The surface this nanobody covers is a mostly helical patch, edged by a short stretch of strand, on a phage baseplate protein from Vibrionaceae.

Target sequence: MIAIDPESGRTVTGEAALLCRFKKILTTVPTSRAKRREVGNRALSLLGKRQTPTTAMIVQNLTLEALSLPVNGLTEFTATRCQANPTKTGFEVAVYGIWQGRTLTLTGAL

Starting nanobody: DVQLVESGGGLVQPGGSLRLSCAASESISGIFGLAWYRQGPGEQRELVAVINSNGNTYYADSVKGRFTISRDNAKNMVYLLMSNLRPEDTAVYYCNRLDRGPWGQGTQVTVSS

In silico complex, binder last:
Amino acid sequence: MIAIDPESGRTVTGEAALLCRFKKILTTVPTSRAKRREVGNRALSLLGKRQTPTTAMIVQNLTLEALSLPVNGLTEFTATRCQANPTKTGFEVAVYGIWQGRTLTLTGAL
Amino acid sequence: DVQLVESGGGLVQPGGSLRLSCAASESISGIFGLAWYRQGPGEQRELVAVINSNGNTYYADSVKGRFTISRDNAKNMVYLLMSNLRPEDTAVYYCNRLDRGPWGQGTQVTVSS
Repeated sequence: MIAIDPESGRTVTGEAALLCRFKKILTTVPTSRAKRREVGNRALSLLGKRQTPTTAMIVQNLTLEALSLPVNGLTEFTATRCQANPTKTGFEVAVYGIWQGRTLTLTGAL
Repeated sequence: DVQLVESGGGLVQPGGSLRLSCAASESISGIFGLAWYRQGPGEQRELVAVINSNGNTYYADSVKGRFTISRDNAKNMVYLLMSNLRPEDTAVYYCNRLDRGPWGQGTQVTVSS
């Protein structure tokens, strides 16, 4: 697996590449165009709403939905559970899953 | 859009049980998340339970241990089994795709002695 680290601009591989791709999908706003509206994470539409337990539950499940879609390019990571915790500006998410036979936790901010 | 039609509501005594059904107009096998919501009198609609296509479930704290969500992809059905019902469970219950698409009319559940 290969990705570009947005902070350094360098190519990364392995788990570092997985994390970079995860963070990109996590923060990609879906477009309104019908044929591209599946790209990204629908959870981003919830960032302007009250950060209640209900909103967190929806954020968790929409993040898992985004990771399950082949168009988002991360189906090699089998996400099993997501936890979203409120922050000042949005949510911090932890996604638990399996990648290449290993249990991993991916973390990122919305 | 997928139409979801709720049924199975009614009047039940506290401590009773009720099973709600949600019939989909299209196949649900390709739908990742399906959910039950409820709205009590004068209240905002709240998420009650979620079931994902991988079988994982999530519940609001107020219903954990009492409610069970399930899905039957072959029958295009989503269910909510409600046990040990309390007066505060009185609401109109809705089935939805995690706030996606139109809301149905819902099904009324009334818990009263």

All structures and changes in binding here are computed, not measured. Numbering is sequential along each chain and follows no antibody scheme. Each round mutates the reference, meaning the best binder so far.

Problem: Round 1 makes F32L in CDR1, where the phenylalanine rests against target L64, E65 and S68. If the binder carried this mutation, would its binding get stronger?

Solution: No, it is predicted to weaken sharply, and no reliable pose emerges. Leucine is still hydrophobic, but it probably cannot cover the helix as a broad, flat ring does.

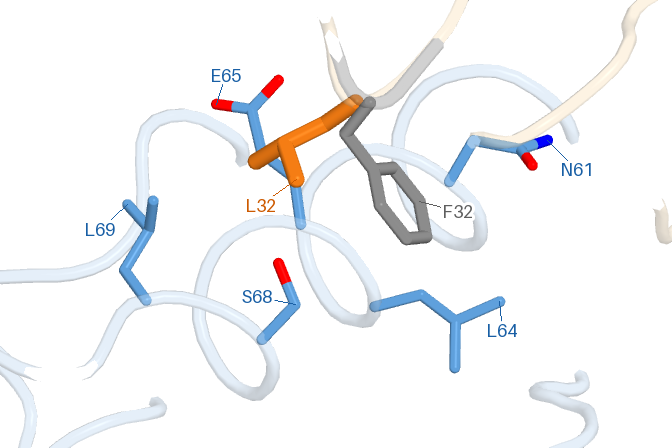
F32L is overlaid on the reference pose, with the old side chain gray, the new one orange, and target residues including L64, E65 and S68 blue. Dashes in these pictures mark polar contacts in a single prediction; the description keeps to bonds found in a majority of the models.

Problem: Round 2 combines Y58V in CDR2 with L98Y and D99N in CDR3. Y58 lies against target M57 and N61, L98 meets target N61 and L62, and D99 grazes target I58. What does this do to affinity?

Solution: It greatly reduces predicted affinity and leaves the binder's placement uncertain. Losing a ring at 58 or crowding position 98 could be responsible, but the effects cannot be separated.

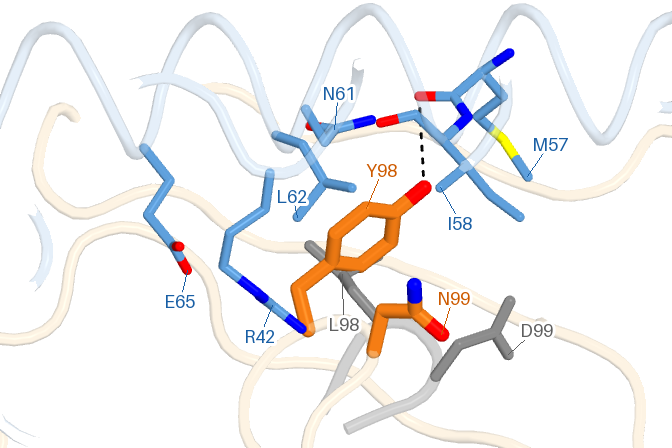
L98Y and D99N are shown near target R42, I58, N61 and L62.

Problem: Round 3 tries L98F alone, replacing the leucine that touches target N61 and L62. Should this variant be considered a downgrade from the reference?

Solution: Yes, a large predicted downgrade, with no dependable pose. Both residues are hydrophobic, so the ring's size or shape is the likely difficulty.

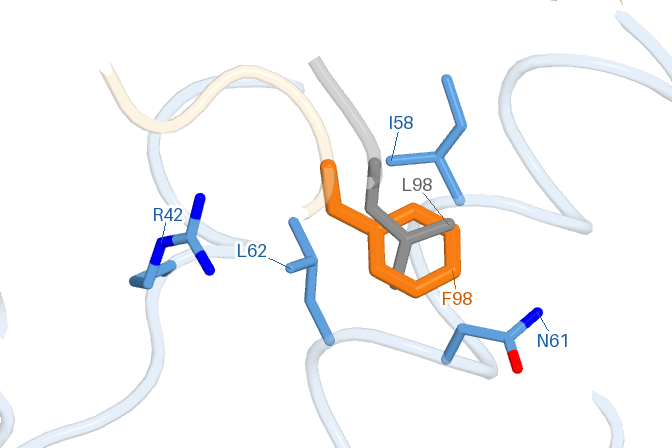
L98F is shown with target R42, I58, N61 and L62.

Problem: Round 4 makes N56S, L98F and R100Y. N56 in CDR2 hydrogen-bonds to the backbone of target T80, and L98 contacts target N61 and L62. R100 in CDR3 leans on target R42, close to its positive charge and that of target R37. Would binding get stronger?

Solution: No, it is expected to weaken, and the pose is unresolved. The loss is smaller than with L98F alone, so one or both of the other mutations may partly compensate.

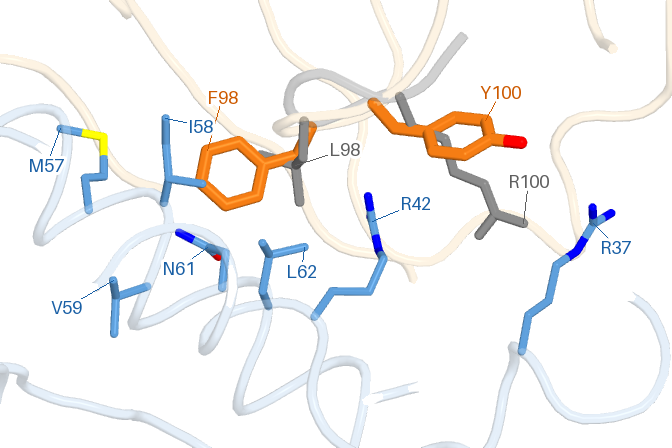
L98F and R100Y are overlaid on the reference pose near target R37, R42, N61 and L62.

Problem: Round 5 rewrites CDR3 with L98D, D99Y and R100W. L98 sits against target N61 and L62, D99 brushes target I58, and R100 lies on target R42. What happens to affinity?

Solution: Computed affinity falls steeply, with no trustworthy structure to explain it. A charge in place of the packed leucine could be costly, as could fitting two new rings into the loop.

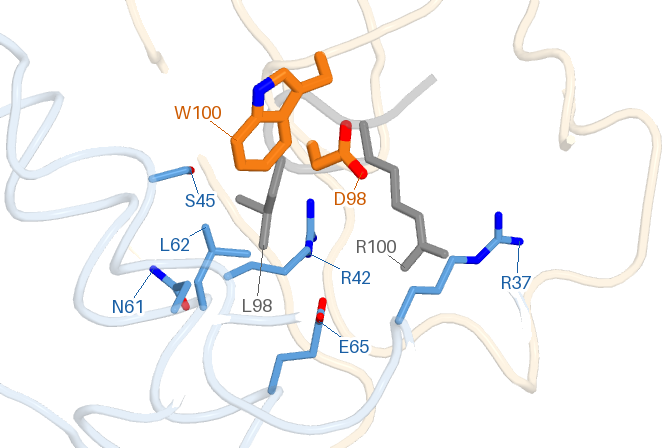
R100W and L98D are overlaid on the reference pose near target R37, R42, N61 and L62.

Problem: Round 6 makes Y58W, Y59F and R100A. Y58 contacts target M57 and N61, its CDR2 neighbour Y59 just reaches target M57, and R100 sits near target R37 and R42. Is this variant a downgrade?

Solution: No, it is a large predicted upgrade, and all three mutations enter the new reference. W58 lies against target T54 and M57, F59 has no lasting target contact, and A100 only skims target R42.

The pose also shifts. Binder F32 trades target S68 for N61, binder V50 trades target N61 for M57, binder L47 leaves target M57, and binder R97 approaches the like charge of target R42. The larger indole ring may cover the methionine better, and removing R100 may ease repulsion, but no single mutation can be given the credit.

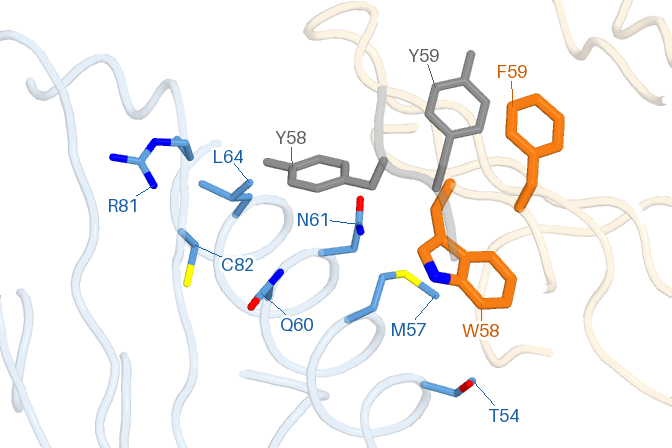
Y58W and Y59F are shown with target residues including T54, M57 and N61.

Problem: Round 7 makes N52S in CDR2, where the asparagine hydrogen-bonds to target N61. Would the binder hold more tightly with serine?

Solution: No, modelled binding weakens. S52 still hydrogen-bonds to target N61, so the contacts do not explain the loss, though the longer amide may offer better geometry.

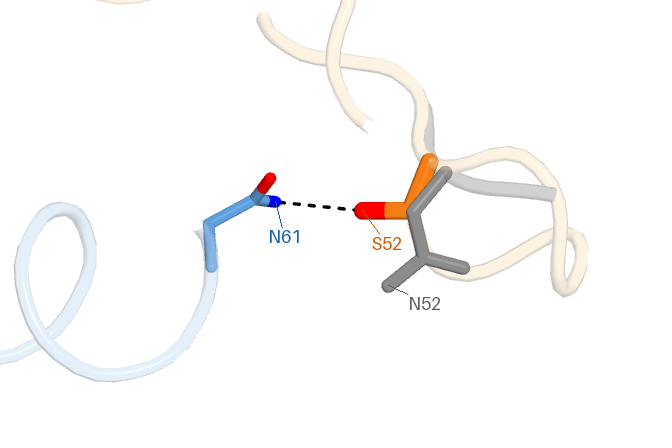
N52S is shown beside target N61.

Problem: Round 8 joins I28Y and F32I in CDR1 with R97Y in CDR3. I28 grazes target R36, F32 covers target N61, L64 and E65, and R97 forms a salt bridge with target E65 while lying near target R42. What do these mutations do to affinity?

Solution: They cut predicted affinity heavily, and no clear pose is found. Losing the ring at 32 and the salt bridge at 97 may outweigh any relief from repulsion.

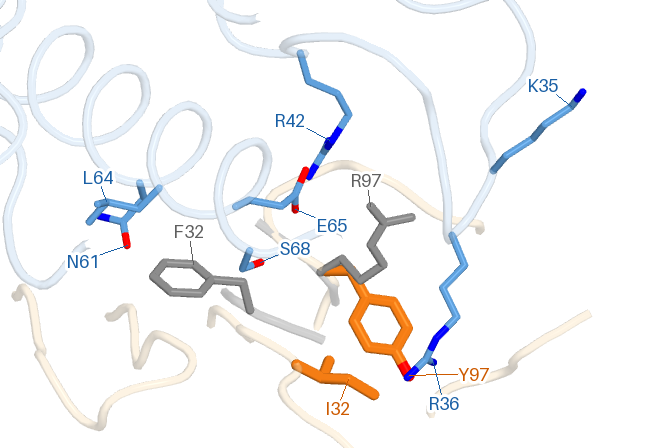
R97Y and F32I are overlaid on the reference pose near target R42, N61, L64 and E65.

Problem: Round 9 makes V50T, W58L and A100F. V50 in CDR2 touches target M57, W58 spans target T54 and M57, and A100 scarcely reaches target R42. Should this count as a downgrade?

Solution: Yes, a severe one in the prediction, with the pose in doubt. A more polar residue at 50 and a smaller one at 58 may both suit the methionine less well, though the new ring at 100 could also matter.

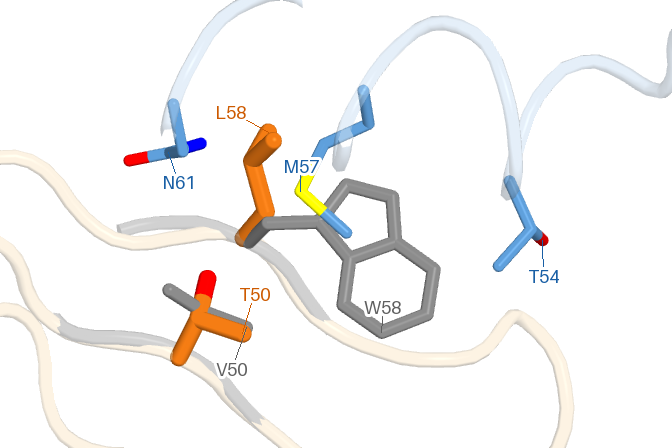
W58L and V50T are overlaid on the reference pose beside target T54, M57 and N61.

Problem: Round 10 makes G33A in CDR1, where the glycine has no consistent contact with the target. If the binder carried alanine here, would binding get stronger?

Solution: Yes, it is predicted to strengthen, and G33A is carried into the reference. A33 now nestles against target N61. Its methyl group probably fills a small gap, and alanine may also steady the loop, since it allows fewer backbone shapes than glycine.

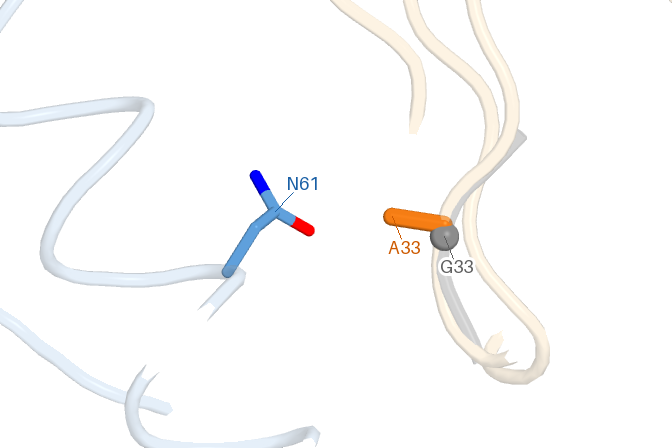
G33A is shown beside target N61.

Problem: Round 11 makes L98V. In the current reference, L98 presses against target I58 and N61 and makes a backbone hydrogen bond with target R42. What does valine do to affinity?

Solution: It lowers expected affinity greatly and gives no convincing pose. Valine is shorter and branches nearer the backbone, so it may fail to reach the helix.

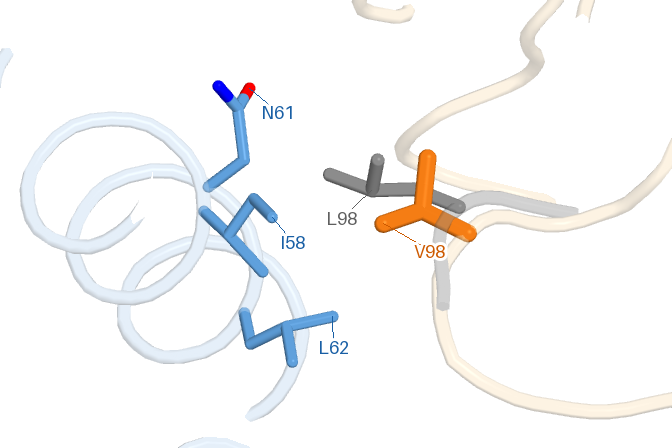
L98V is overlaid on the reference pose beside target I58, N61 and L62.

Problem: Round 12 combines F32S, L98G and D99E. F32 meets target N61, L64 and E65, L98 meets target I58 and N61, and D99 now rests on target I58 and L62. Both CDR3 residues make backbone hydrogen bonds with target R42. Is the variant a step down?

Solution: Yes, a long step down in computed binding, with no settled pose. Stripping away two hydrophobic side chains is the likeliest cause, since smaller replacements at 32 and 98 each fare poorly alone.

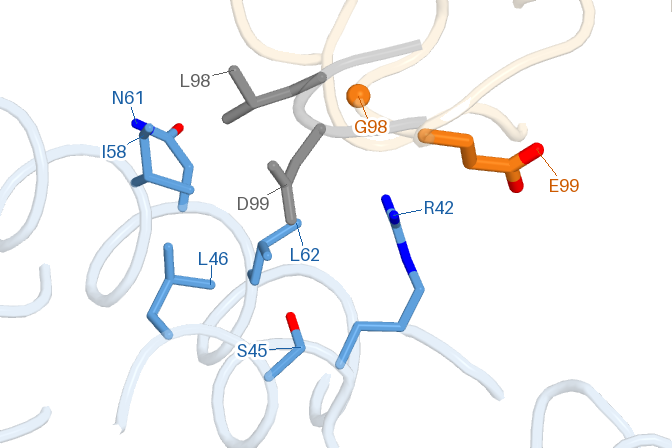
D99E and L98G are overlaid on the reference pose near target R42, I58, N61 and L62.

Problem: Round 13 tries D99E alone, lengthening the acidic residue that contacts target R42, I58 and L62. Would binding get stronger?

Solution: No, predicted binding stays about the same, and the reference keeps D99. E99 preserves the backbone hydrogen bond and the packing, which suggests there is room for one more methylene group.

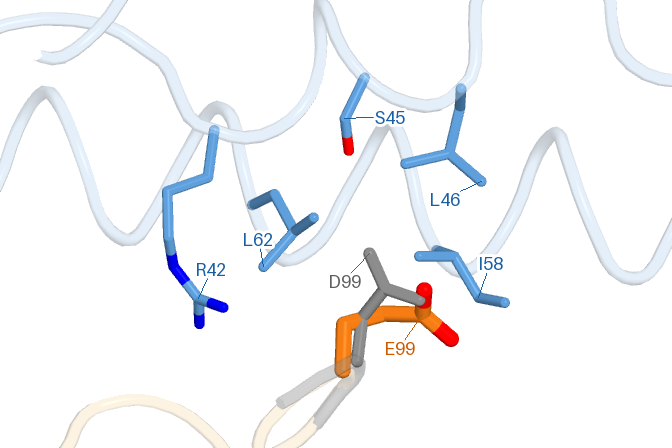
D99E is shown with target R42, S45, L46, I58 and L62.

Problem: Round 14 makes F32M, W58Y and R97Q. F32 lies over target N61, L64 and E65, W58 covers target T54 and M57, and R97 is near the positive charge of target R42. How does affinity respond?

Solution: Modelled affinity drops far below the reference, and the binder cannot be placed reliably. Removing a like charge does not rescue this combination, perhaps because it gives up aromatic surface at two positions.

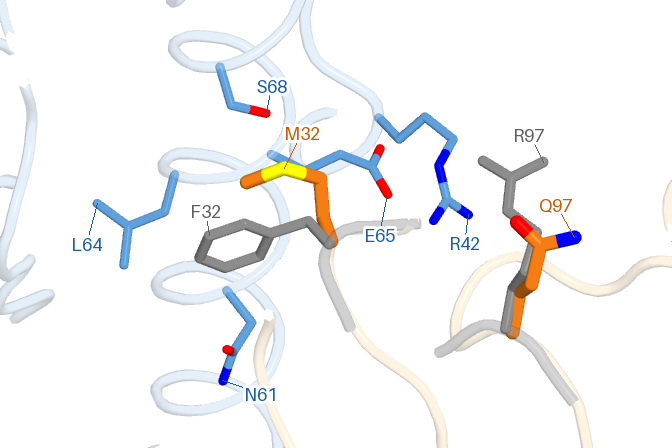
F32M and R97Q are overlaid on the reference pose near target R42, N61, L64 and E65.

Problem: Round 15 makes D99W, where aspartate touches target I58 and L62 and shares a backbone hydrogen bond with target R42. Should this be considered a downgrade?

Solution: Yes, a major predicted downgrade, without a credible pose. Since glutamate is tolerated, tryptophan may be too bulky, or a negative charge may be useful near target R42.

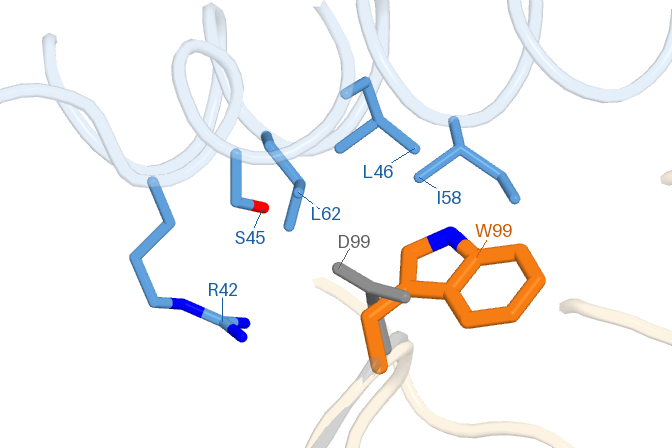
D99W is overlaid on the reference pose near target R42, I58 and L62.

Problem: Round 16 repeats L98F on the current reference, where the leucine contacts target I58 and N61 and has its backbone bond with target R42. Would phenylalanine strengthen binding here?

Solution: No, binding is again predicted to weaken greatly, with an uncertain pose. The same result in two backgrounds suggests that the site itself suits this ring poorly.

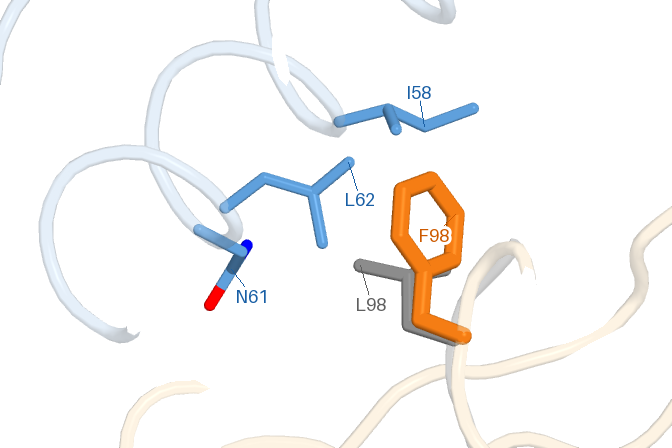
L98F is overlaid on the reference pose beside target I58, N61 and L62.

Problem: Round 17 combines F32K, N52T and L98M. All three original residues meet target N61, N52 through a hydrogen bond. F32 also touches target L64 and E65, and L98 target I58 and R42. What is the effect on affinity?

Solution: Predicted affinity is much reduced, and the binder docks differently. K32 has no stable target contact, T52 lies against target T54, and M98 touches target M57, I58 and N61. The hydrogen bonds from 52 and 98 are gone, and losing them along with the ring at 32 plausibly undoes the earlier arrangement.

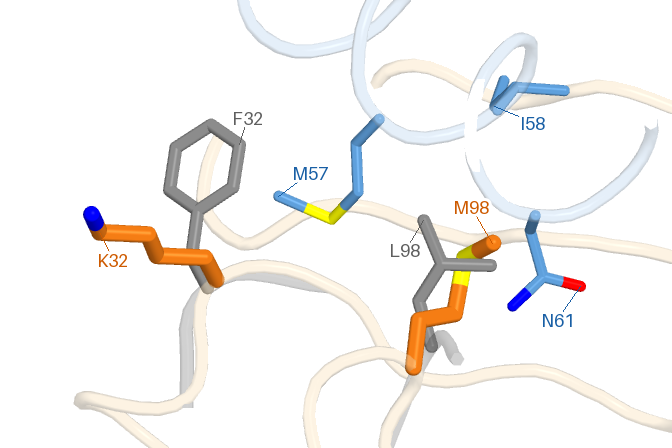
L98M and F32K are shown with target M57, I58 and N61, with the old binder overlaid on the new pose.

Problem: Round 18 makes L98I, putting an isomer in place of the leucine that contacts target R42, I58 and N61. Is this a downgrade from the reference?

Solution: Yes, a predicted downgrade, though milder than valine or phenylalanine. I98 keeps the backbone hydrogen bond and the packing and even adds target L62, so the contacts do not account for the loss. Branching next to the backbone may suit the loop less well.

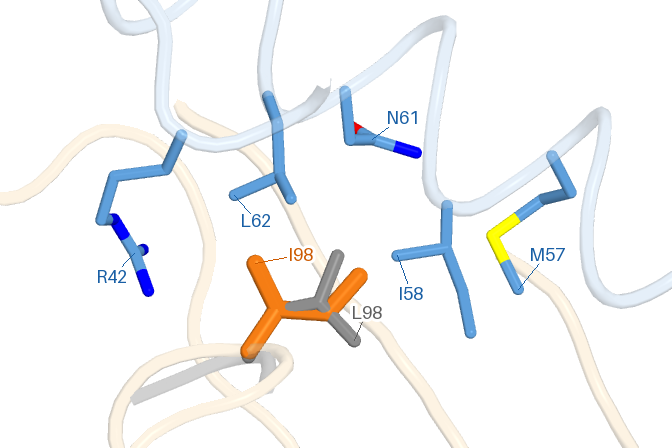
L98I is shown with target R42, M57, I58, N61 and L62.

The best design overall is the reference from round 10. It carries G33A, Y58W, Y59F and R100A, has a confidently modelled interface, and is predicted to bind far better than the starting nanobody.

Final sequence: DVQLVESGGGLVQPGGSLRLSCAASESISGIFALAWYRQGPGEQRELVAVINSNGNTWFADSVKGRFTISRDNAKNMVYLLMSNLRPEDTAVYYCNRLDAGPWGQGTQVTVSS

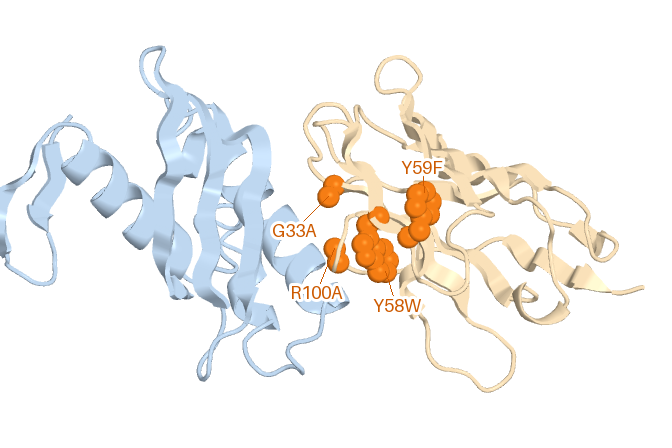
The whole final complex is shown with the target pale blue, the binder pale orange, and side chains that differ from the start as orange spheres.

For this target, the predictions favor a close fit along the helix from T54 to E65. Around target N61, they favor the binder's aromatic F32, small A33 and hydrogen-bonding amide N52. Binder V50 and W58 give target M57 a hydrophobic cover, while framework L47 meets target I58 and binder N54 hydrogen-bonds to the backbone of target T80. In CDR3, leucine is preferred at 98 and either acidic residue at 99, with both positions touching target I58 and making backbone hydrogen bonds with target R42. Binder W58, F59 and A100 are supported only as a set, which suggests a broad ring at 58 and a small, uncharged residue near the target's arginines.

The predictions argue against giving up the ring at binder position 32, shortening 52 to serine, changing the size or branching of 98, or putting tryptophan at 99. On this surface, side-chain shape appears to matter more than added hydrophobic bulk.